Interviewer: The target is an ImmA/IrrE family metallo-endopeptidase from Oenococcus oeni: MIPTERIEAKYYKYKFHFVSFPEELYFLHGYINGNDIYINKNDSMELQSLTMIHEVVHAECDDGQDLTDHRPIKTGRAEFFADHIASRDVRRYLA

The starting design is a minibinder of 65 residues: STVRVRIRTSNGIGWADIPKDDANDPEILKKRAKLAKEFLKELIKENGDEDEEFTVEIVVVEEED

Co-folded model of the target and the binder:
Amino acid sequence: MIPTERIEAKYYKYKFHFVSFPEELYFLHGYINGNDIYINKNDSMELQSLTMIHEVVHAECDDGQDLTDHRPIKTGRAEFFADHIASRDVRRYLA
Amino acid sequence: STVRVRIRTSNGIGWADIPKDDANDPEILKKRAKLAKEFLKELIKENGDEDEEFTVEIVVVEEED
């Protein structure tokens, strides 16, 4: 199975939608609404895989966790935390 | 030359990277937020969300030590 399929099977609670984003939205890599995670299909396989795990971390950390704090610094820490976890864990699937 | 930004909406959270010069330009941020709003509204439309309350904001995320 390719990396994105392996991640999808691991995080089966979430529904992943692989969507071609318009070219004007090349900068947007992913979006989560509830358990629906939308992944920019135009990104590389590695970036798509990273984005999938990144959004799962938001779903689990932003749903009533410290990340609901309205302070800009906590928002930044949440994004870097999610990136750190995703970067660490994505390696299991890219091998 | 890019910075990490959060796309904050009334219903969810997006992840993006934009050029640093764009992140420092409020007019570009407004334009990019508008583009994201139009696209994301269509993505979530099948969930029956109310469109008049859907908002999109780009939040520049800074790393602090």

Where does it sit?

Designer: It lies along a target strand running from His29 to Asn33, with a largely hydrophobic loop from Phe21 to Leu28 nearby, as well as helices bearing His54, Glu55, Glu79 and Asp83. All the structures and outcomes here are computed, and none is measured.

Interviewer: Each trial alters the best binder so far, the parent. What happens with p.Thr9Val and p.Arg32Gln?

Designer: Binder Thr9, on the first strand, hydrogen-bonds to target Tyr31, and Arg32, on the binder's second helix, rests against target Phe27. The pair gives a predicted loss. Valine still touches Tyr31, while glutamine meets target Tyr26 and Phe27 and bonds to the Glu24 backbone. Losing the threonine hydroxyl may be the cost, though neither substitution is isolated.

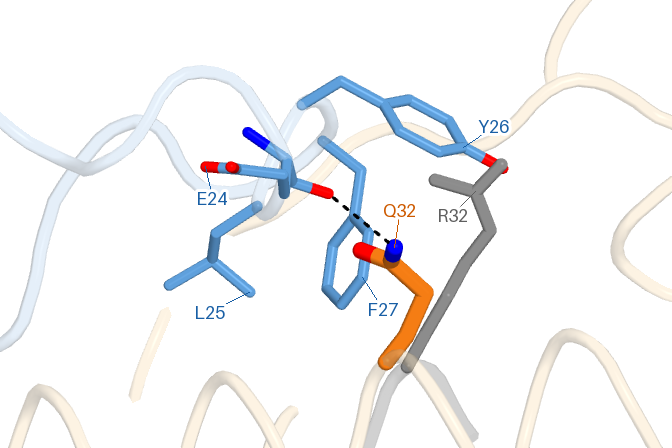
The p.Arg32Gln site, with the old side chain gray, the new one orange, and target Glu24, Leu25, Tyr26 and Phe27 blue. Throughout, dashed lines are the polar contacts of just the one model drawn; some don't hold up in repeat predictions, and the text doesn't count them.

Interviewer: What about p.Leu35Val with p.Leu43Asn, both on that helix?

Designer: Binder Leu35 grazes target Glu24 and Leu25, and Leu43 lies against target Val19 and Tyr38. Predicted binding hardly moves, so the parent stays. Valine settles against the same loop residues, while asparagine finds no lasting partner, so the effects may cancel.

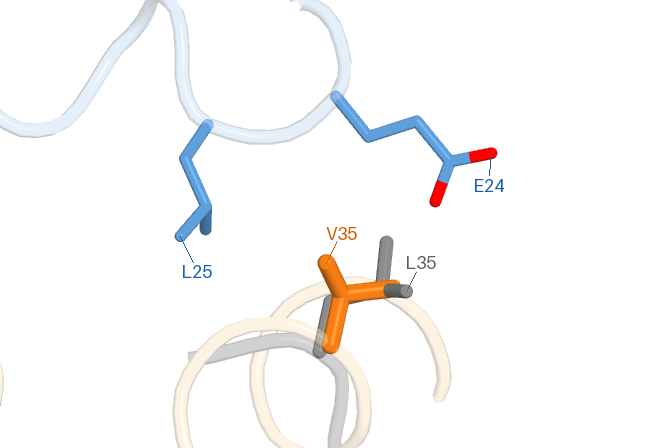
Binder p.Leu35Val beside target Glu24 and Leu25.

Interviewer: And p.Arg32Gly with p.Phe54Tyr?

Designer: Binder Arg32 leans on target Phe27, and Phe54, in a binder loop, brushes target Tyr31. This is expected to be a weaker binder. The new tyrosine hydrogen-bonds to Tyr31, but glycine gives up the Phe27 contact and may also destabilize the helix.

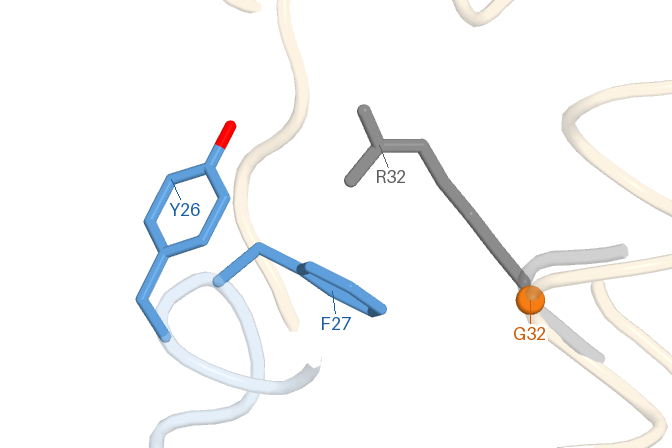
Binder p.Arg32Gly near target Tyr26 and Phe27.

Interviewer: How do p.Trp15Ser and p.Asn47Ser fare?

Designer: Trp15, on the binder's second strand, pairs its backbone with target His29 and Gly30 and sets its ring against target Leu47, Leu50, Thr51 and His54. Binder Asn47 skims target Asp36 and Tyr38. The prediction is essentially unchanged. Ser15 keeps the pairing and hydrogen-bonds to target His54 and Glu55, while Ser47 bonds to target Tyr38. Polar contacts may make up for the missing ring.

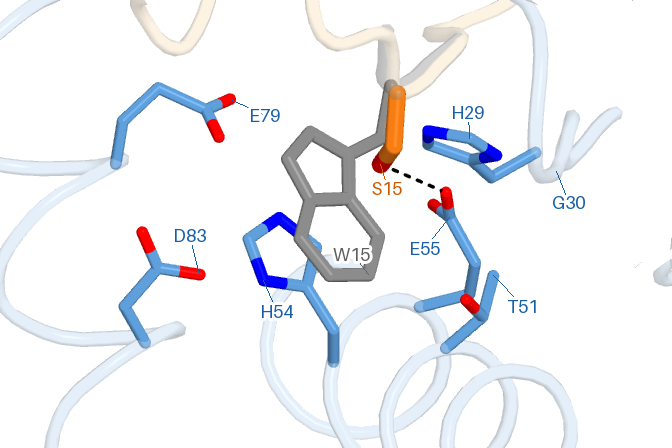
Binder p.Trp15Ser among target His29, Gly30, Thr51, His54 and Glu55.

Interviewer: What comes of p.Gly12Ile and p.Ile13Tyr?

Designer: Binder Gly12 lightly touches target Tyr31 and Ile32, and binder Ile13 pairs with the Ile32 backbone. The result is a large predicted loss. The binder cannot be placed reliably, so there are no new contacts to explain it. Added bulk might obstruct strand pairing, or position 12 might need glycine's flexibility.

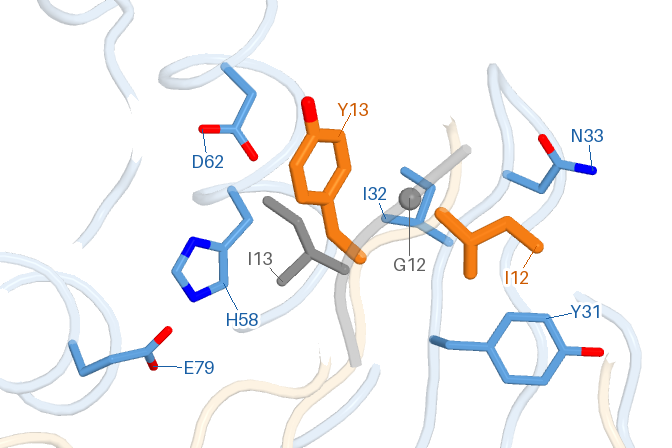
Binder p.Gly12Ile and p.Ile13Tyr with target Tyr31, Ile32, Asn33 and His58.

Interviewer: What about p.Arg4His with p.Ile13Val?

Designer: Arg4, on the binder's first strand, forms a salt bridge with target Asp83, and Ile13 has its backbone bond to target Ile32. Modelled binding stays level. Histidine hydrogen-bonds to target Glu79 instead, perhaps compensating, and valine preserves the pairing.

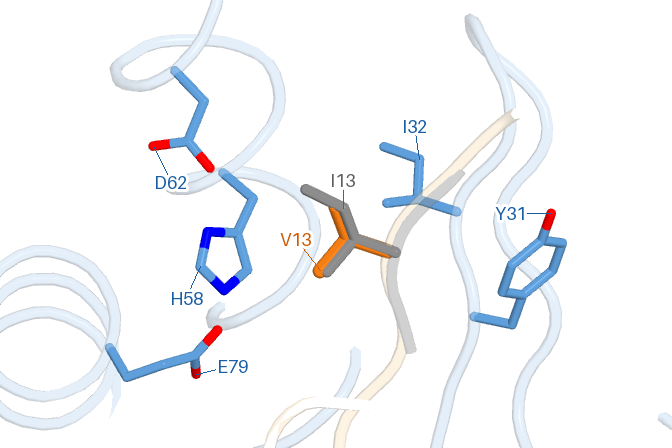
Binder p.Ile13Val near target Tyr31, Ile32 and His58.

Interviewer: And p.Ile7Val with p.Ile13Leu?

Designer: Binder Ile7 touches target Leu28, while Ile13 pairs with target Ile32. There is no clear predicted change. Both contacts survive, and the new leucine also reaches target Leu67. These positions seem to tolerate modest changes in aliphatic shape.

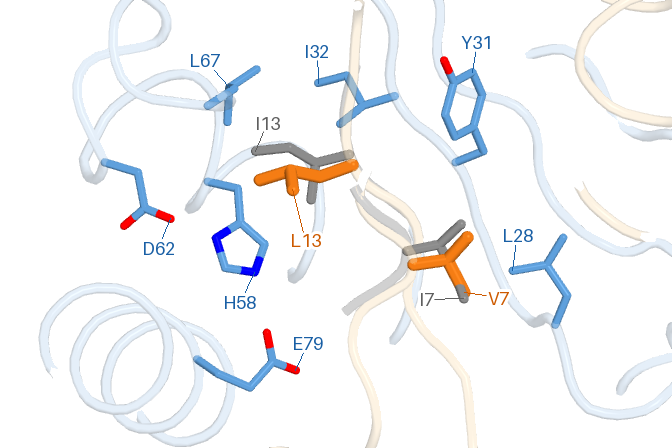
Binder p.Ile7Val and p.Ile13Leu with target Leu28, Ile32 and Leu67.

Interviewer: What do p.Ile13Ser and p.Trp15Phe do?

Designer: Both old residues pair with the target strand, and the tryptophan ring reaches the target helix from Leu47 to His54. The variant is expected to bind about as well as the parent. The pairing holds, and phenylalanine meets target His29, Thr51 and His54, with a backbone hydrogen bond to Glu55. Binder Arg4 loses its close fit against target Asp83. A smaller ring appears sufficient.

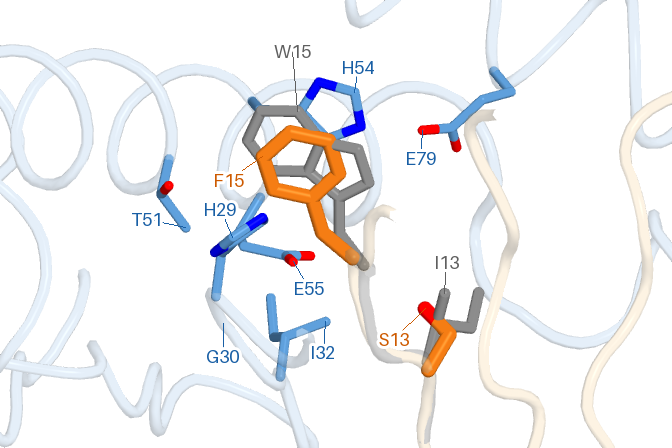
Binder p.Ile13Ser and p.Trp15Phe with target His29, Ile32, Thr51, His54 and Glu55.

Interviewer: What if p.Trp15Phe comes with p.Ala16Gly?

Designer: The parent is still the starting design, with Trp15 against that target helix and Ala16 against target Phe27 and Leu28. This brings a predicted gain, and both substitutions carry forward. Phenylalanine nestles against target His29, Thr51, His54 and Glu55, while glycine makes only glancing contact. Binder Val5 now reaches target Phe27, Arg8 bonds to the target Leu67 backbone, and Arg4 trades packing against target Asp83 for an added salt bridge to Glu79. Since phenylalanine brought no gain in the previous pair, removing the methyl group may help the strands settle, possibly together with the smaller ring.

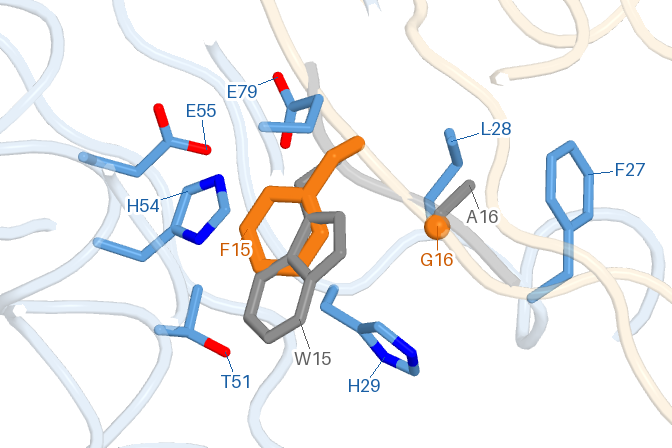
Binder p.Trp15Phe and p.Ala16Gly with target Phe27, Leu28, His29 and His54.

Interviewer: How about p.Asp17Glu and p.Glu57Ser?

Designer: Binder Asp17 pairs with the target Phe27 backbone and hydrogen-bonds to His29. Glu57, on the binder's third strand, bonds to target His70. A weaker binder is expected. Glu17 keeps the aspartate's bonds, but serine lets go of His70. The binder also loses contacts from Arg4, Val5 and Phe15 to target Glu79, Phe27 and Thr51, respectively. The longer acid may shift the strands.

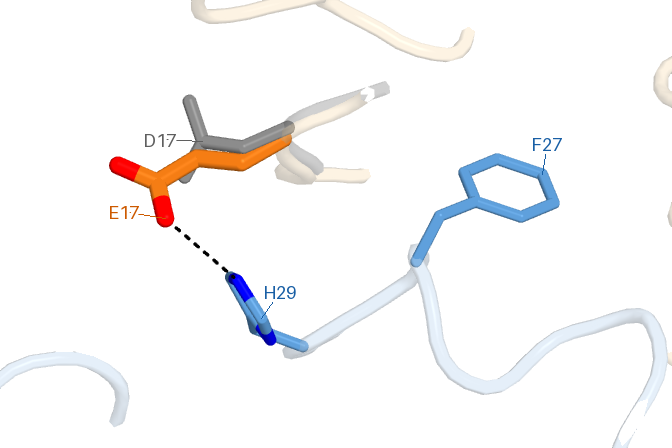
Binder p.Asp17Glu beside target Phe27 and His29.

Interviewer: And p.Arg8Leu with p.Asp49Thr?

Designer: Binder Arg8 hydrogen-bonds to target Thr75 and the Leu67 and Asp69 backbones, while Asp49, in a binder loop, sits near the negatively charged target Asp36. The predicted effect is neutral. Neither replacement holds a steady contact, so relief of repulsion may offset the lost bonds.

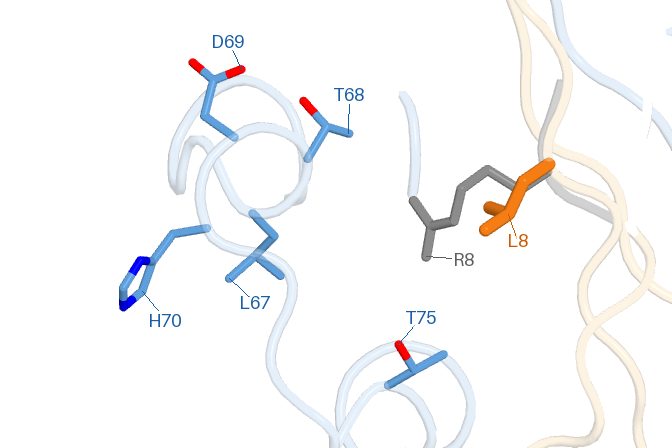
Binder p.Arg8Leu near target Leu67, Asp69, His70 and Thr75.

Interviewer: What follows from p.Phe39Asn and p.Leu43Phe?

Designer: On the binder's second helix, Phe39 fits against target Phe21, Pro22 and Leu25, and Leu43 against target Val19 and Tyr38. Together the substitutions produce a predicted loss. Asparagine retains only Pro22, although the new phenylalanine spans target Val19 through Pro22. A small polar amide probably covers this hydrophobic loop poorly.

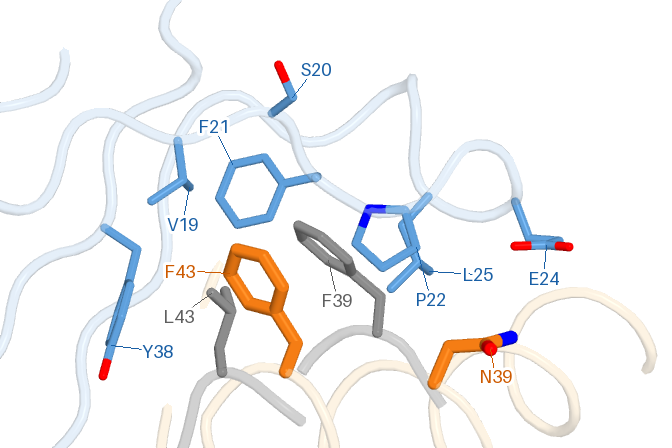
Binder p.Phe39Asn and p.Leu43Phe with target Val19, Phe21, Pro22, Leu25 and Tyr38.

Interviewer: What about p.Ile44Val with p.Glu57Ser?

Designer: Binder Ile44 just brushes target Tyr31 and Asn33, and Glu57 bonds to target His70. Predicted binding is much the same. Valine touches target Tyr38, and the His70 bond disappears again. That bond looks dispensable, which points toward p.Asp17Glu as the cause of the earlier loss.

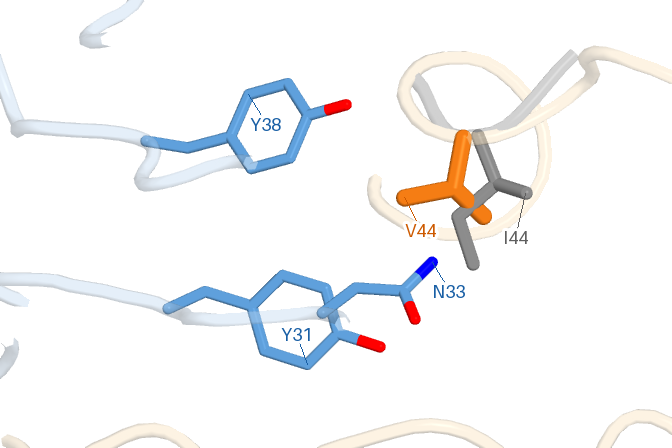
Binder p.Ile44Val near target Tyr31, Asn33 and Tyr38.

Interviewer: And p.Arg4Tyr with p.Asn47Gly?

Designer: In this parent, Arg4 forms salt bridges with target Glu79 and Asp83, and Asn47 hydrogen-bonds to target Tyr38. The variant is expected to be a weaker binder. Tyrosine lies against Asp83 without offering a charge, and glycine loses the Tyr38 bond. Either change could be responsible.

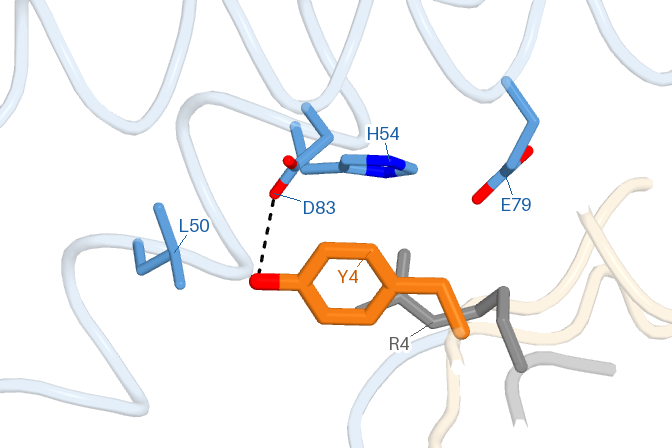
Binder p.Arg4Tyr with target Leu50, His54, Glu79 and Asp83.

Interviewer: How do p.Arg6Lys and p.Ile13Thr fare?

Designer: Binder Arg6 forms salt bridges with target Asp62 and Glu79 and touches Thr75, while Ile13 pairs with target Ile32. There is a predicted gain, and this becomes the parent. Lysine keeps Glu79 and Thr75 but drops Asp62, and threonine keeps the backbone bond. The contacts do not explain the gain, though threonine's polarity and preference for strands might help.

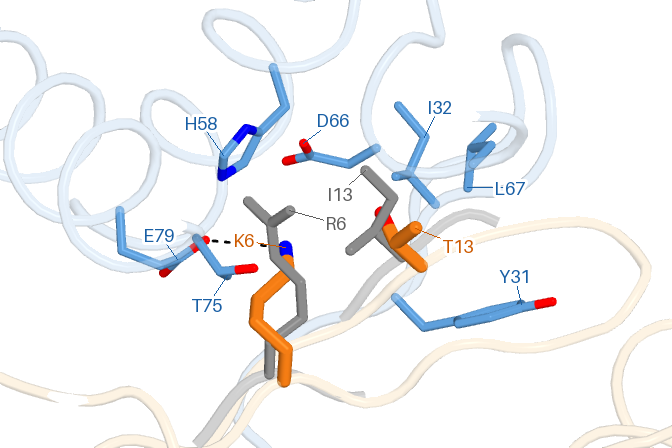
Binder p.Arg6Lys and p.Ile13Thr with target Ile32, Thr75 and Glu79.

Interviewer: What happens with p.Asn11Ala and p.Ile44Leu?

Designer: Asn11, in a binder loop, skims target Tyr31 through Gly34, and Ile44 now rests on target Tyr38. This is expected to be a stronger binder, so both are kept. Alanine remains peripheral, while leucine lies against target Asn33. The binder's Gly12 backbone gains a hydrogen bond to target Tyr31, and its Asn47 bonds to target Asp36 and Tyr38. The benefit may come from better seating of these neighbours.

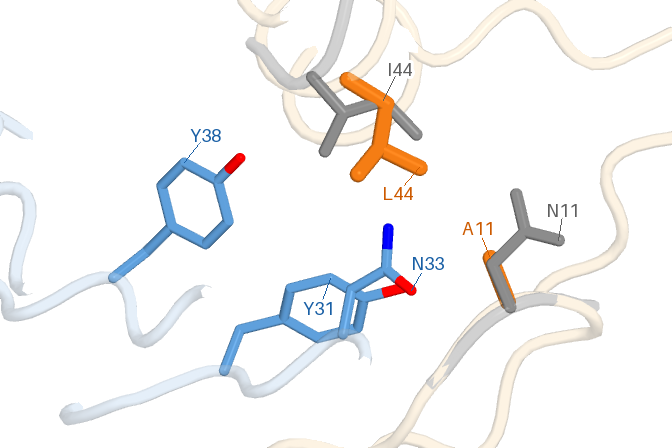
Binder p.Asn11Ala and p.Ile44Leu with target Tyr31, Asn33 and Tyr38.

Interviewer: And p.Ile18Leu with p.Arg32Tyr?

Designer: Both old residues touch target Phe27, and the arginine also bonds to the target Glu24 backbone. No appreciable change is predicted, so the parent stays. Both replacements keep Phe27, the Glu24 bond goes, and binder Arg8 gains a bond to target Thr75. A large ring seems able to stand in for arginine here.

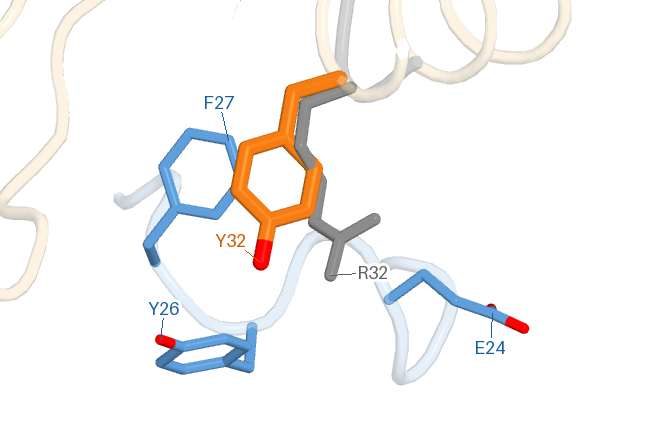
Binder p.Arg32Tyr beside target Glu24, Tyr26 and Phe27.

Interviewer: Which design is best overall?

Designer: The one carrying p.Arg6Lys, p.Asn11Ala, p.Ile13Thr, p.Trp15Phe, p.Ala16Gly and p.Ile44Leu. It shows a large predicted gain over the start, with a confidently modelled interface: STVRVKIRTSAGTGFGDIPKDDANDPEILKKRAKLAKEFLKELLKENGDEDEEFTVEIVVVEEED

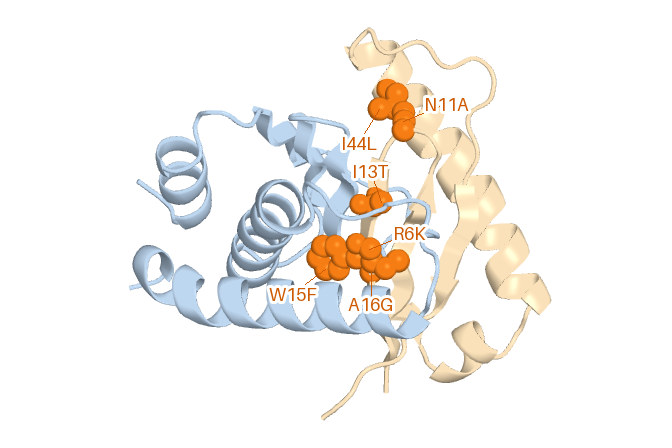
The whole final complex, with the target pale blue, the binder pale orange, and side chains that differ from the start as orange spheres.

Interviewer: What does this target want from a binder?

Designer: The predictions favor a strand whose backbone at positions 13, 15 and 17 pairs with target Ile32, Gly30, His29 and Phe27. Along it, they favor phenylalanine at 15 together with glycine at 16, aspartate at 17, glycine at 12 and a modest side chain such as threonine at 13.

On the binder's first strand, they favor positive charges at 4 and 6 facing target Glu79 and Asp83, an aliphatic residue at 7 against target Leu28, and a hydroxyl at 9 for target Tyr31. On its helix, they favor Phe39 over the target's hydrophobic loop, arginine or tyrosine at 32 against target Phe27, leucine at 44, and a hydrogen-bonding side chain at 47 for target Tyr38.

Above all, the predictions argue against adding bulk at binder positions 12 and 13 together. Predicted losses also accompany tyrosine at 4, valine at 9, a longer acid at 17, glutamine or glycine at 32, asparagine at 39 and glycine at 47. Because the substitutions come in pairs, each single-position preference remains an inference.